# Side-chain swaps in a nanobody against a DUF465 domain-containing protein

The target is a DUF465 domain-containing protein from Sphingomonadales, possibly just one domain of it: MSEHGQDLHSLFPQATDRLHDLKLNDAHFRTLADRYHALLGEITPIEDGTAPASDERLEDLKKQRLALLDQIGTLIAAEPA

The starting nanobody, numbered sequentially along its chain: QVQLQESGGGLVQPGGSLRLSCAASGSGFRIILMGWYRQVPGKERELVATINSSGIASFADSARGRFTISRGNAKNTVYLQMNNLKPEDTAVYYCWSLFVGDDPQSTWGQGTQVTVSS

Predicted structure:
Amino acid sequence: MSEHGQDLHSLFPQATDRLHDLKLNDAHFRTLADRYHALLGEITPIEDGTAPASDERLEDLKKQRLALLDQIGTLIAAEPA
Amino acid sequence: QVQLQESGGGLVQPGGSLRLSCAASGSGFRIILMGWYRQVPGKERELVATINSSGIASFADSARGRFTISRGNAKNTVYLQMNNLKPEDTAVYYCWSLFVGDDPQSTWGQGTQVTVSS
């Protein structure tokens, strides 16, 4: 499922099997993925103009998103157990 | 905006080695992952290897043990060292990157042909 091309399957092409395995077998990944998608749900309306936020608030949300993508990328790159 | 430039492909005999390079250029971005996919005509691109910003690598089963991936000193270049090449490794190899400027995005390089022929 893709929303604005920023969902994890859109960002990590051809990693569908790895993402599926992590979703099923890694509680830490599930926590990070849930937080990432929640941030998208907050950022997208601000960028679309349907929710108000200061520039500082939006920048903070984007920094949190970057940190989550870095952590998620580490799990995707790591060798499966 | 990130642009990726690949080099290092070519023709080798089975058992040979090649080193692929990919340089990312642009400004105002932070790279989260870089890596390599490959594509045999008529098939989808498949993951070969990735390396994250901390230098942690991951490999597809077909590459594990034969290929290594590393980042250059400037951190915007990645290398794929391919050893003990087999005819089934013949493909176009694409550099790929996930990066964040304003929003997260990914991009592909132009591709470089690797041909392993006896």
């Amino acid at each position: 499922m893709s929303e604005h091309g920023q969902d994890l399957h859109s960002l990590f092409p051809q990693a569908t099997d790895r993402l599926h395995d992590l979703k099923l077998n890694d509680a830490h990944f599930r926590t990070l993925a849930d937080r990432y998608h929640a941030l998208l749900g907050e950022i997208t309306p601000i960028e679309d103009g349907t929710a108000p936020a200061s520039d500082e608030r939006l920048e903070d949300l984007k920094k949190q998103r970057l940190a989550l993508l870095d952590q998620i990328g580490t799990l995707i790159a790591a060798e499966p157990a | 905006q990130v642009q990726l430039q690949e080099s290092g492909g070519g023709l080798v005999q089975p058992g040979g080695s090649l080193r692929l390079s990919c340089a990312a250029s642009g400004s105002g971005f932070r790279i989260i992952l870089m890596g390599w996919y490959r594509q045999v005509p008529g098939k989808e691109r498949e993951l070969v290897a990735t390396i994250n910003s901390s230098g942690i690598a991951s490999f597809a089963d077909s590459a594990r043990g034969r290929f290594t991936i590393s980042r250059g000193n400037a951190k915007n270049t990645v290398y794929l060292q391919m050893n003990n090449l087999k005819p089934e490794d013949t493909a176009v190899y694409y550099c790929w990157s996930l990066f964040v400027g304003d929003d997260p995005q990914s991009t592909w390089g132009q591709g470089t042909q690797v041909t392993v022929s006896s």

Every structure and binding effect described here is a computational prediction, not a measurement.

## p.Pro104Leu

Our model suggests that p.Pro104Leu hinders recognition of the target, so the starting design remains the incumbent, the best so far. In the binder's CDR3, Pro104 nestles among target Gln6, Leu11, Arg65 and Leu69. With leucine there, no reliable bound arrangement emerges. Proline is compact and restrains the backbone, so leucine may either crowd the site or loosen the loop.

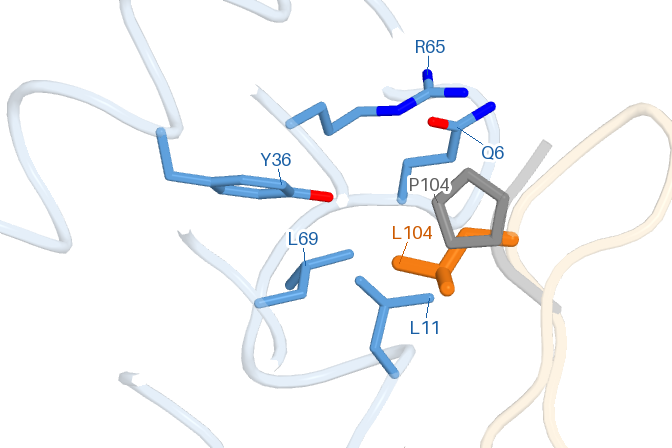
The p.Pro104Leu site, with the old side chain gray, the new one orange, and target Gln6, Leu11, Tyr36, Arg65 and Leu69 blue. Throughout, dashed lines are the polar contacts of just the one model drawn; a bond that most other predictions lack is treated as absent in the text.

## p.Arg30Ser + p.Leu33Gly + p.Asp102Glu + p.Ser106Arg

Predicted affinity for this variant is down, and the incumbent stays. Beforehand, CDR1 residue Arg30 rests on target Leu66, and its neighbor Leu33 on target Phe12 and Gly73. In CDR3, Asp102 makes a backbone hydrogen bond to target Arg65, while Ser106 grazes target Ser10 and Leu11.

The variant cannot be placed with confidence. Stripping back the CDR1 side chains plausibly costs packing, but no swap can be blamed individually.

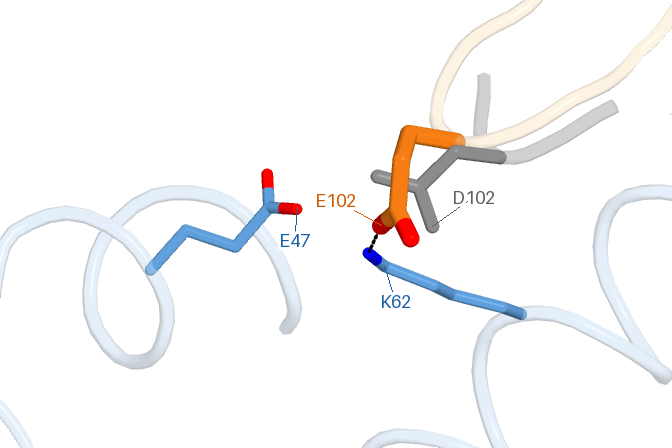
The p.Asp102Glu swap beside target Glu47 and Lys62.

## p.Ser53Lys

In terms of predicted binding, p.Ser53Lys leaves the binder on par with the incumbent, and it is not kept. Ser53 in CDR2 hydrogen-bonds to target Asp70, whereas lysine lies against that aspartate and forms a salt bridge. The charges match, but the cost of desolvating them and ordering a flexible side chain may cancel the gain.

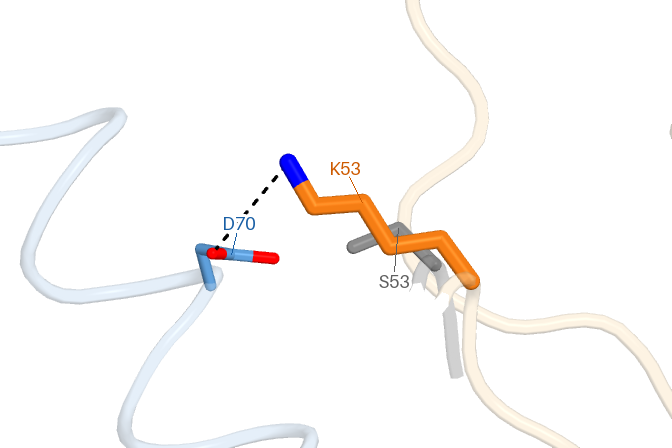
The p.Ser53Lys swap with target Asp70.

## p.Asp102Asn

Our model suggests that p.Asp102Asn has little effect on recognition, so aspartate stays. The backbone hydrogen bond from this CDR3 position to target Arg65 survives, and binder Ile32 picks up packing against target Asp70. A main-chain contact can be indifferent to the side chain, which probably explains why the charge is dispensable here.

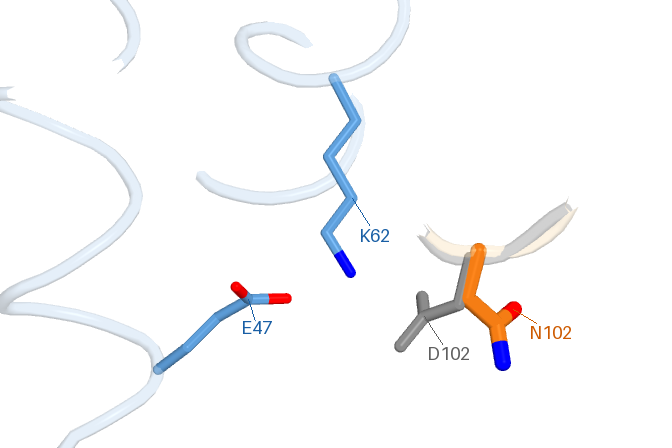
The p.Asp102Asn swap near target Glu47 and Lys62.

## p.Asn52Asp + p.Asp102Phe

The computed affinity drops with this pair, and neither swap is retained. The incumbent hydrogen-bonds to target Thr74 through CDR2 residue Asn52, and to target Arg65 through the backbone of Asp102. The variant yields no trustworthy complex to compare. A partly buried charge at 52 or a bulky ring near charged target residues at 102 could each be responsible.

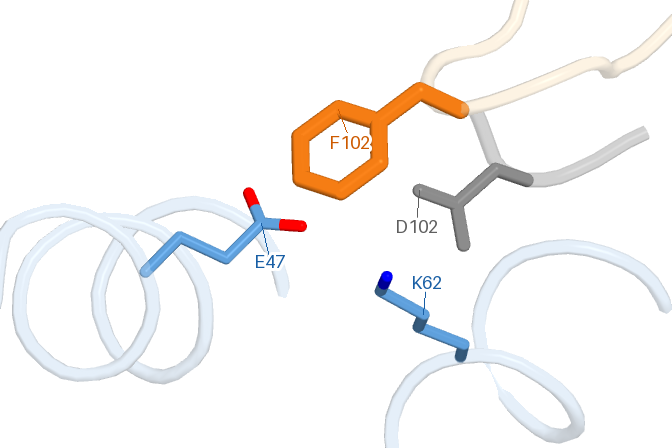
The p.Asp102Phe swap alongside target Glu47 and Lys62.

## p.Ile32Trp

For binding the target, p.Ile32Trp is expected to be inferior to the incumbent, and it is dropped. Ile32 in CDR1 leans on target Leu66, a natural pairing of aliphatic side chains. With tryptophan, the binding geometry becomes uncertain. The indole may simply be too large, since extra hydrophobic surface helps only where it fits.

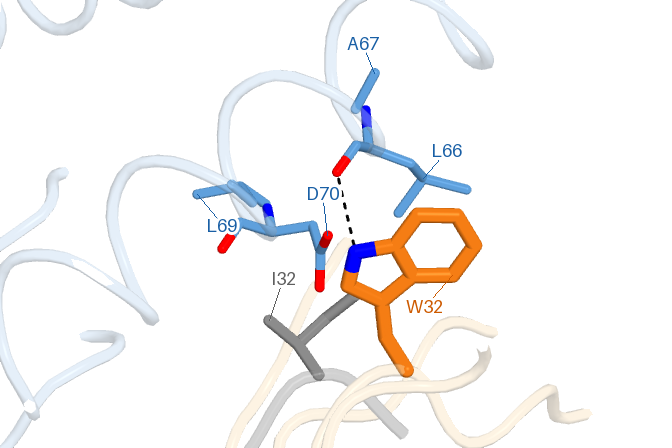
The p.Ile32Trp swap with target Leu66, Ala67, Leu69 and Asp70.

## p.Ser58Asn

The model suggests that p.Ser58Asn leaves recognition about the same, so the incumbent holds. Ser58 in CDR2 touches target Ala77 and hydrogen-bonds to its backbone. Asparagine keeps the packing without the hydrogen bonds, and binder Arg64 stops packing against target Glu79. These losses would suggest a penalty, so the contacts do not explain the tie.

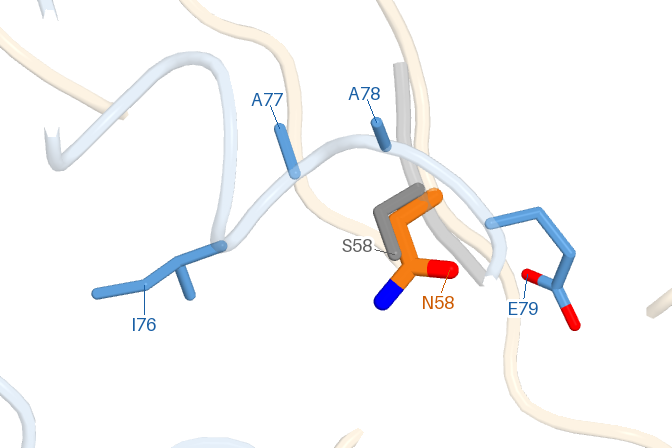
The p.Ser58Asn swap beside target Ile76, Ala77, Ala78 and Glu79.

## p.Leu33Phe + p.Leu98Trp + p.Asp102Ser + p.Asp103Asn

Predicted affinity is down for this combination, which is discarded. In the incumbent, Leu33 and CDR3 residue Leu98 both contact target Phe12, with Leu98 also reaching target Leu11. Binder Asp102 and Asp103 engage target Arg65 by a backbone hydrogen bond and a salt bridge, respectively.

No dependable pose comes out for the variant. Aromatics at both leucine positions could overfill the space around target Phe12, though that cannot be separated from the loss of both negative charges.

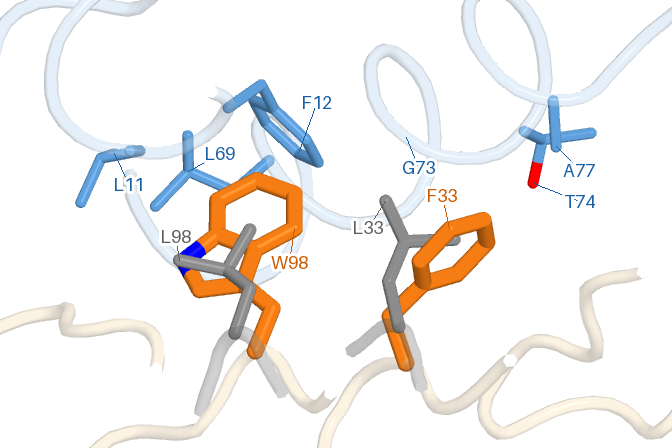
The p.Leu33Phe + p.Leu98Trp swaps among target Leu11, Phe12, Leu69, Gly73, Thr74 and Ala77.

## p.Val100Met + p.Pro104Asn

In modelled binding, this pair falls below the incumbent and is not carried forward. Val100 in CDR3 normally sits against target Leu66, while Pro104 fills its niche by target Leu11 and Leu69. The new contacts cannot be resolved. A polar amide seems a poor substitute for the proline ring, but the longer methionine may also contribute.

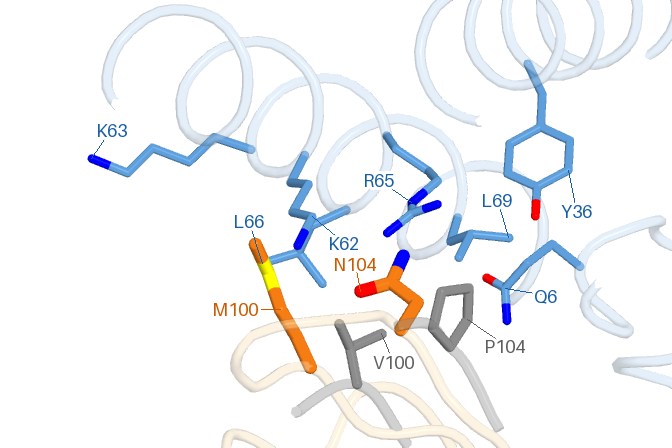
The p.Val100Met + p.Pro104Asn swaps with target Gln6, Tyr36, Lys62, Arg65, Leu66 and Leu69.

## p.Leu98Tyr + p.Pro104Ile

Our model suggests that these swaps hinder recognition, leaving the incumbent in place. Binder Leu98 and Pro104 both touch target Leu11, and enlarging them together gives no convincing complex. Every variant lacking Pro104 has now fared worse, which hints at a need for its shape, although only p.Pro104Leu tests that position alone.

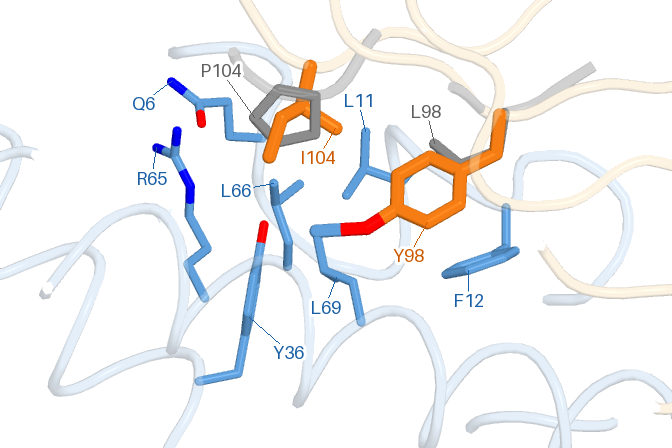
The p.Leu98Tyr + p.Pro104Ile swaps with target Gln6, Leu11, Phe12, Arg65 and Leu69.

## p.Asp103Ser

Predicted affinity is flat for p.Asp103Ser, and the swap is not adopted. Asp103 in CDR3 forms a salt bridge with target Arg65 but also lies near the like-charged target Glu47. Serine might remove an attraction and a repulsion together. That reading is tentative, because this variant's placement on the target is uncertain.

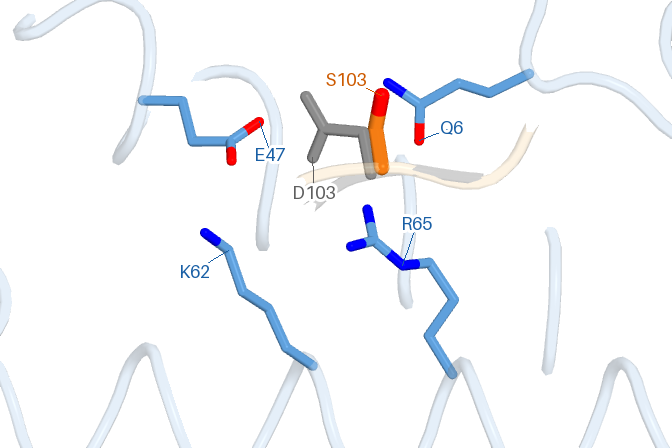
The p.Asp103Ser swap amid target Gln6, Glu47, Lys62 and Arg65.

## p.Asn52Ala

In terms of predicted binding, p.Asn52Ala makes the binder superior, and it becomes the incumbent. The CDR2 hydrogen bond to target Thr74 disappears, and alanine only brushes target Gly73, Thr74 and Ala77.

Contacts also shift elsewhere. Binder Arg30 gains a salt bridge to target Asp70, binder Ile32 moves its packing from target Leu66 to Asp70, and binder Ile56 meets target Ala78. Binder Ser58 and Arg64 lose their packing on target Ala77 and Glu79, respectively. A small nonpolar residue may let the loops settle better against this helix, outweighing the lost hydrogen bond.

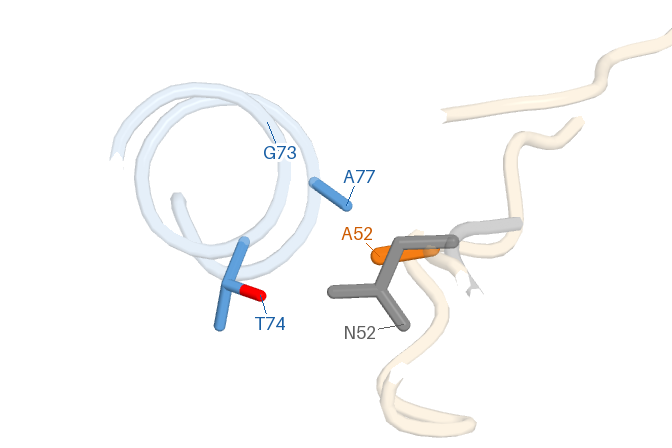
The p.Asn52Ala swap facing target Gly73, Thr74 and Ala77.

## p.Leu33Met + p.Ser58Arg

Our model suggests that this pair enhances recognition, and both swaps join Ala52 in the incumbent. Binder Leu33 had been packing only on target Phe12, while flexible methionine also reaches Gly73 and Ala77. At binder position 58, serine's hydrogen bond to the target Ala77 backbone gives way to arginine packing against target Arg18 and Ala77. Framework Tyr37 adds packing on target Pro13.

Broader contact apparently outweighs bringing two arginines close together, but neither swap can claim the credit alone.

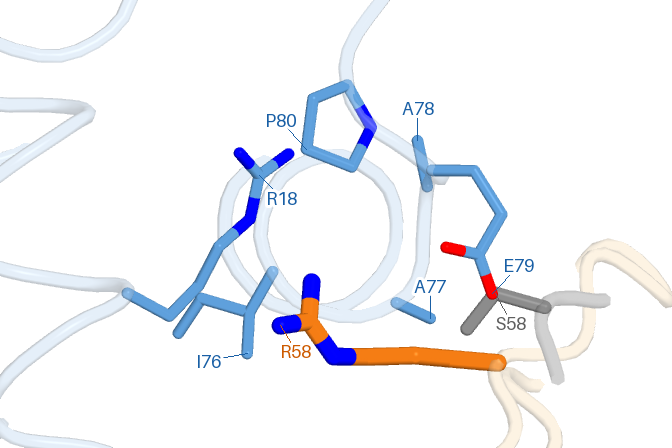
The p.Ser58Arg swap with target Arg18 and the stretch from Ile76 to Pro80.

## p.Arg30His

Computed affinity goes up with p.Arg30His, so it is carried forward. In the current incumbent, Arg30 rests on target Leu66 and no longer shows its salt bridge. Histidine keeps that packing and both touches and hydrogen-bonds to target Asp70, while binder Ser54 gains contact with target Thr74. A compact polar ring seems well suited to a spot where a hydrophobic residue adjoins an acidic one.

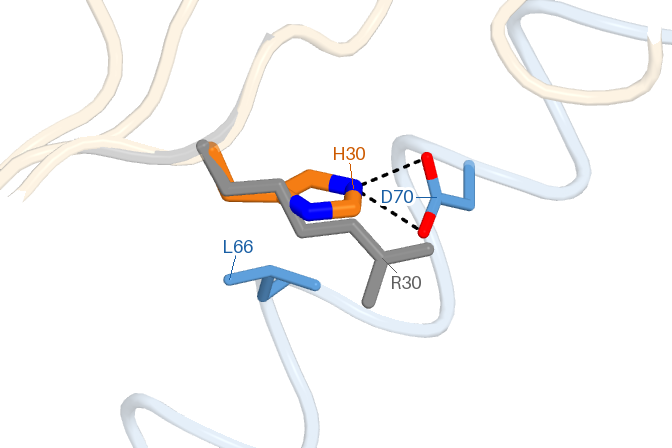
The p.Arg30His swap beside target Leu66 and Asp70.

## p.Ile32Val + p.Thr50Val + p.Ser53Arg + p.Ile56Leu

As a binder, this variant is predicted to beat the incumbent, and all four swaps are kept. In CDR1, Ile32 had contacted target Leu69 and Asp70, and valine retains only Leu69. In CDR2, position 50 has no persistent target contact before or after. Arg53 merely skims target Asp70, where serine made a hydrogen bond, and Leu56 lies on target Thr74 and Ala78, where isoleucine lay on Ala77 and Ala78.

These contacts do not readily explain the gain, and no swap is isolated.

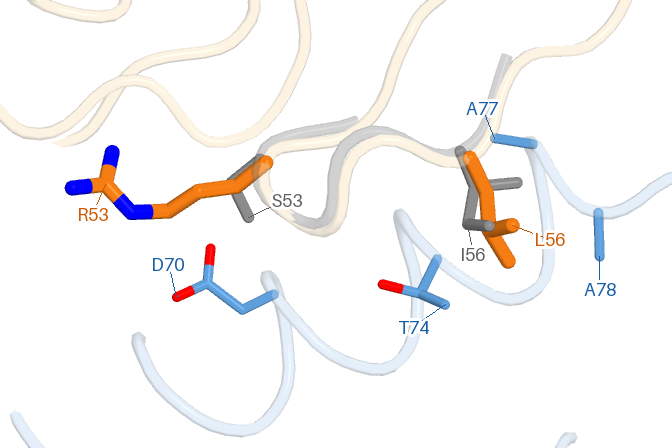
The p.Ser53Arg + p.Ile56Leu swaps with target Asp70, Thr74, Ala77 and Ala78.

## p.Ala52Val

Our model suggests that p.Ala52Val makes little difference to recognition, so alanine stays. Valine turns a glancing contact with target Gly73 into real packing. However, binder Ser54 loses its hydrogen bond and packing with target Thr74, and binder Arg58 loses a hydrogen bond to the target Ile76 backbone. The added bulk may gain locally what it costs its neighbors.

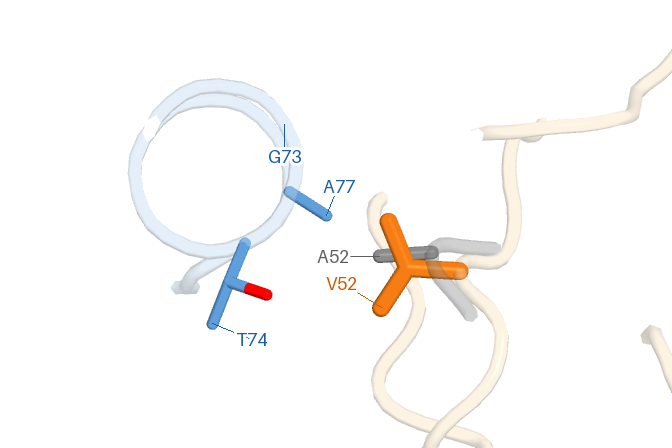
The p.Ala52Val swap opposite target Gly73, Thr74 and Ala77.

## The final design and what the predictions favor

The best design overall: QVQLQESGGGLVQPGGSLRLSCAASGSGFHIVMMGWYRQVPGKERELVAVIARSGLARFADSARGRFTISRGNAKNTVYLQMNNLKPEDTAVYYCWSLFVGDDPQSTWGQGTQVTVSS

It carries p.Arg30His + p.Ile32Val + p.Leu33Met + p.Thr50Val + p.Asn52Ala + p.Ser53Arg + p.Ile56Leu + p.Ser58Arg. It is predicted to bind far better than the start, with a confidently modelled interface.

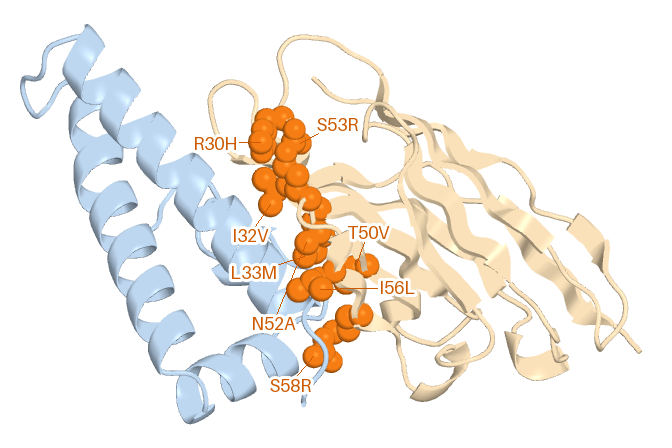
The final complex, with the target pale blue, the binder pale orange and side chains that differ from the start as orange spheres.

The predictions favor closely fitted hydrophobic contacts. Binder Met33, Trp96 and Leu98 gather around target Phe12, while Val32, Val100 and Pro104 cover target Leu66 and Leu69. Framework Tyr37 and Trp108 hold target Pro13.

Around this core, they favor histidine at binder position 30 for target Asp70, a small nonpolar residue at 52, and Ser54 and Leu56 against target Thr74. Binder Arg58 hydrogen-bonds to the target backbone from Ile76 to Ala78, and binder Arg64 pairs with target Glu79. The CDR3 aspartates at 102 and 103 face target Lys62 and Arg65, although each could be neutralized alone in the starting design with little predicted effect.

They disfavor replacing Pro104, putting tryptophan at 32 and, less certainly, adding aromatic bulk at 33, 98 or 102. Overall, the predictions favor side chains that fit the available space over any single added hydrogen bond or salt bridge.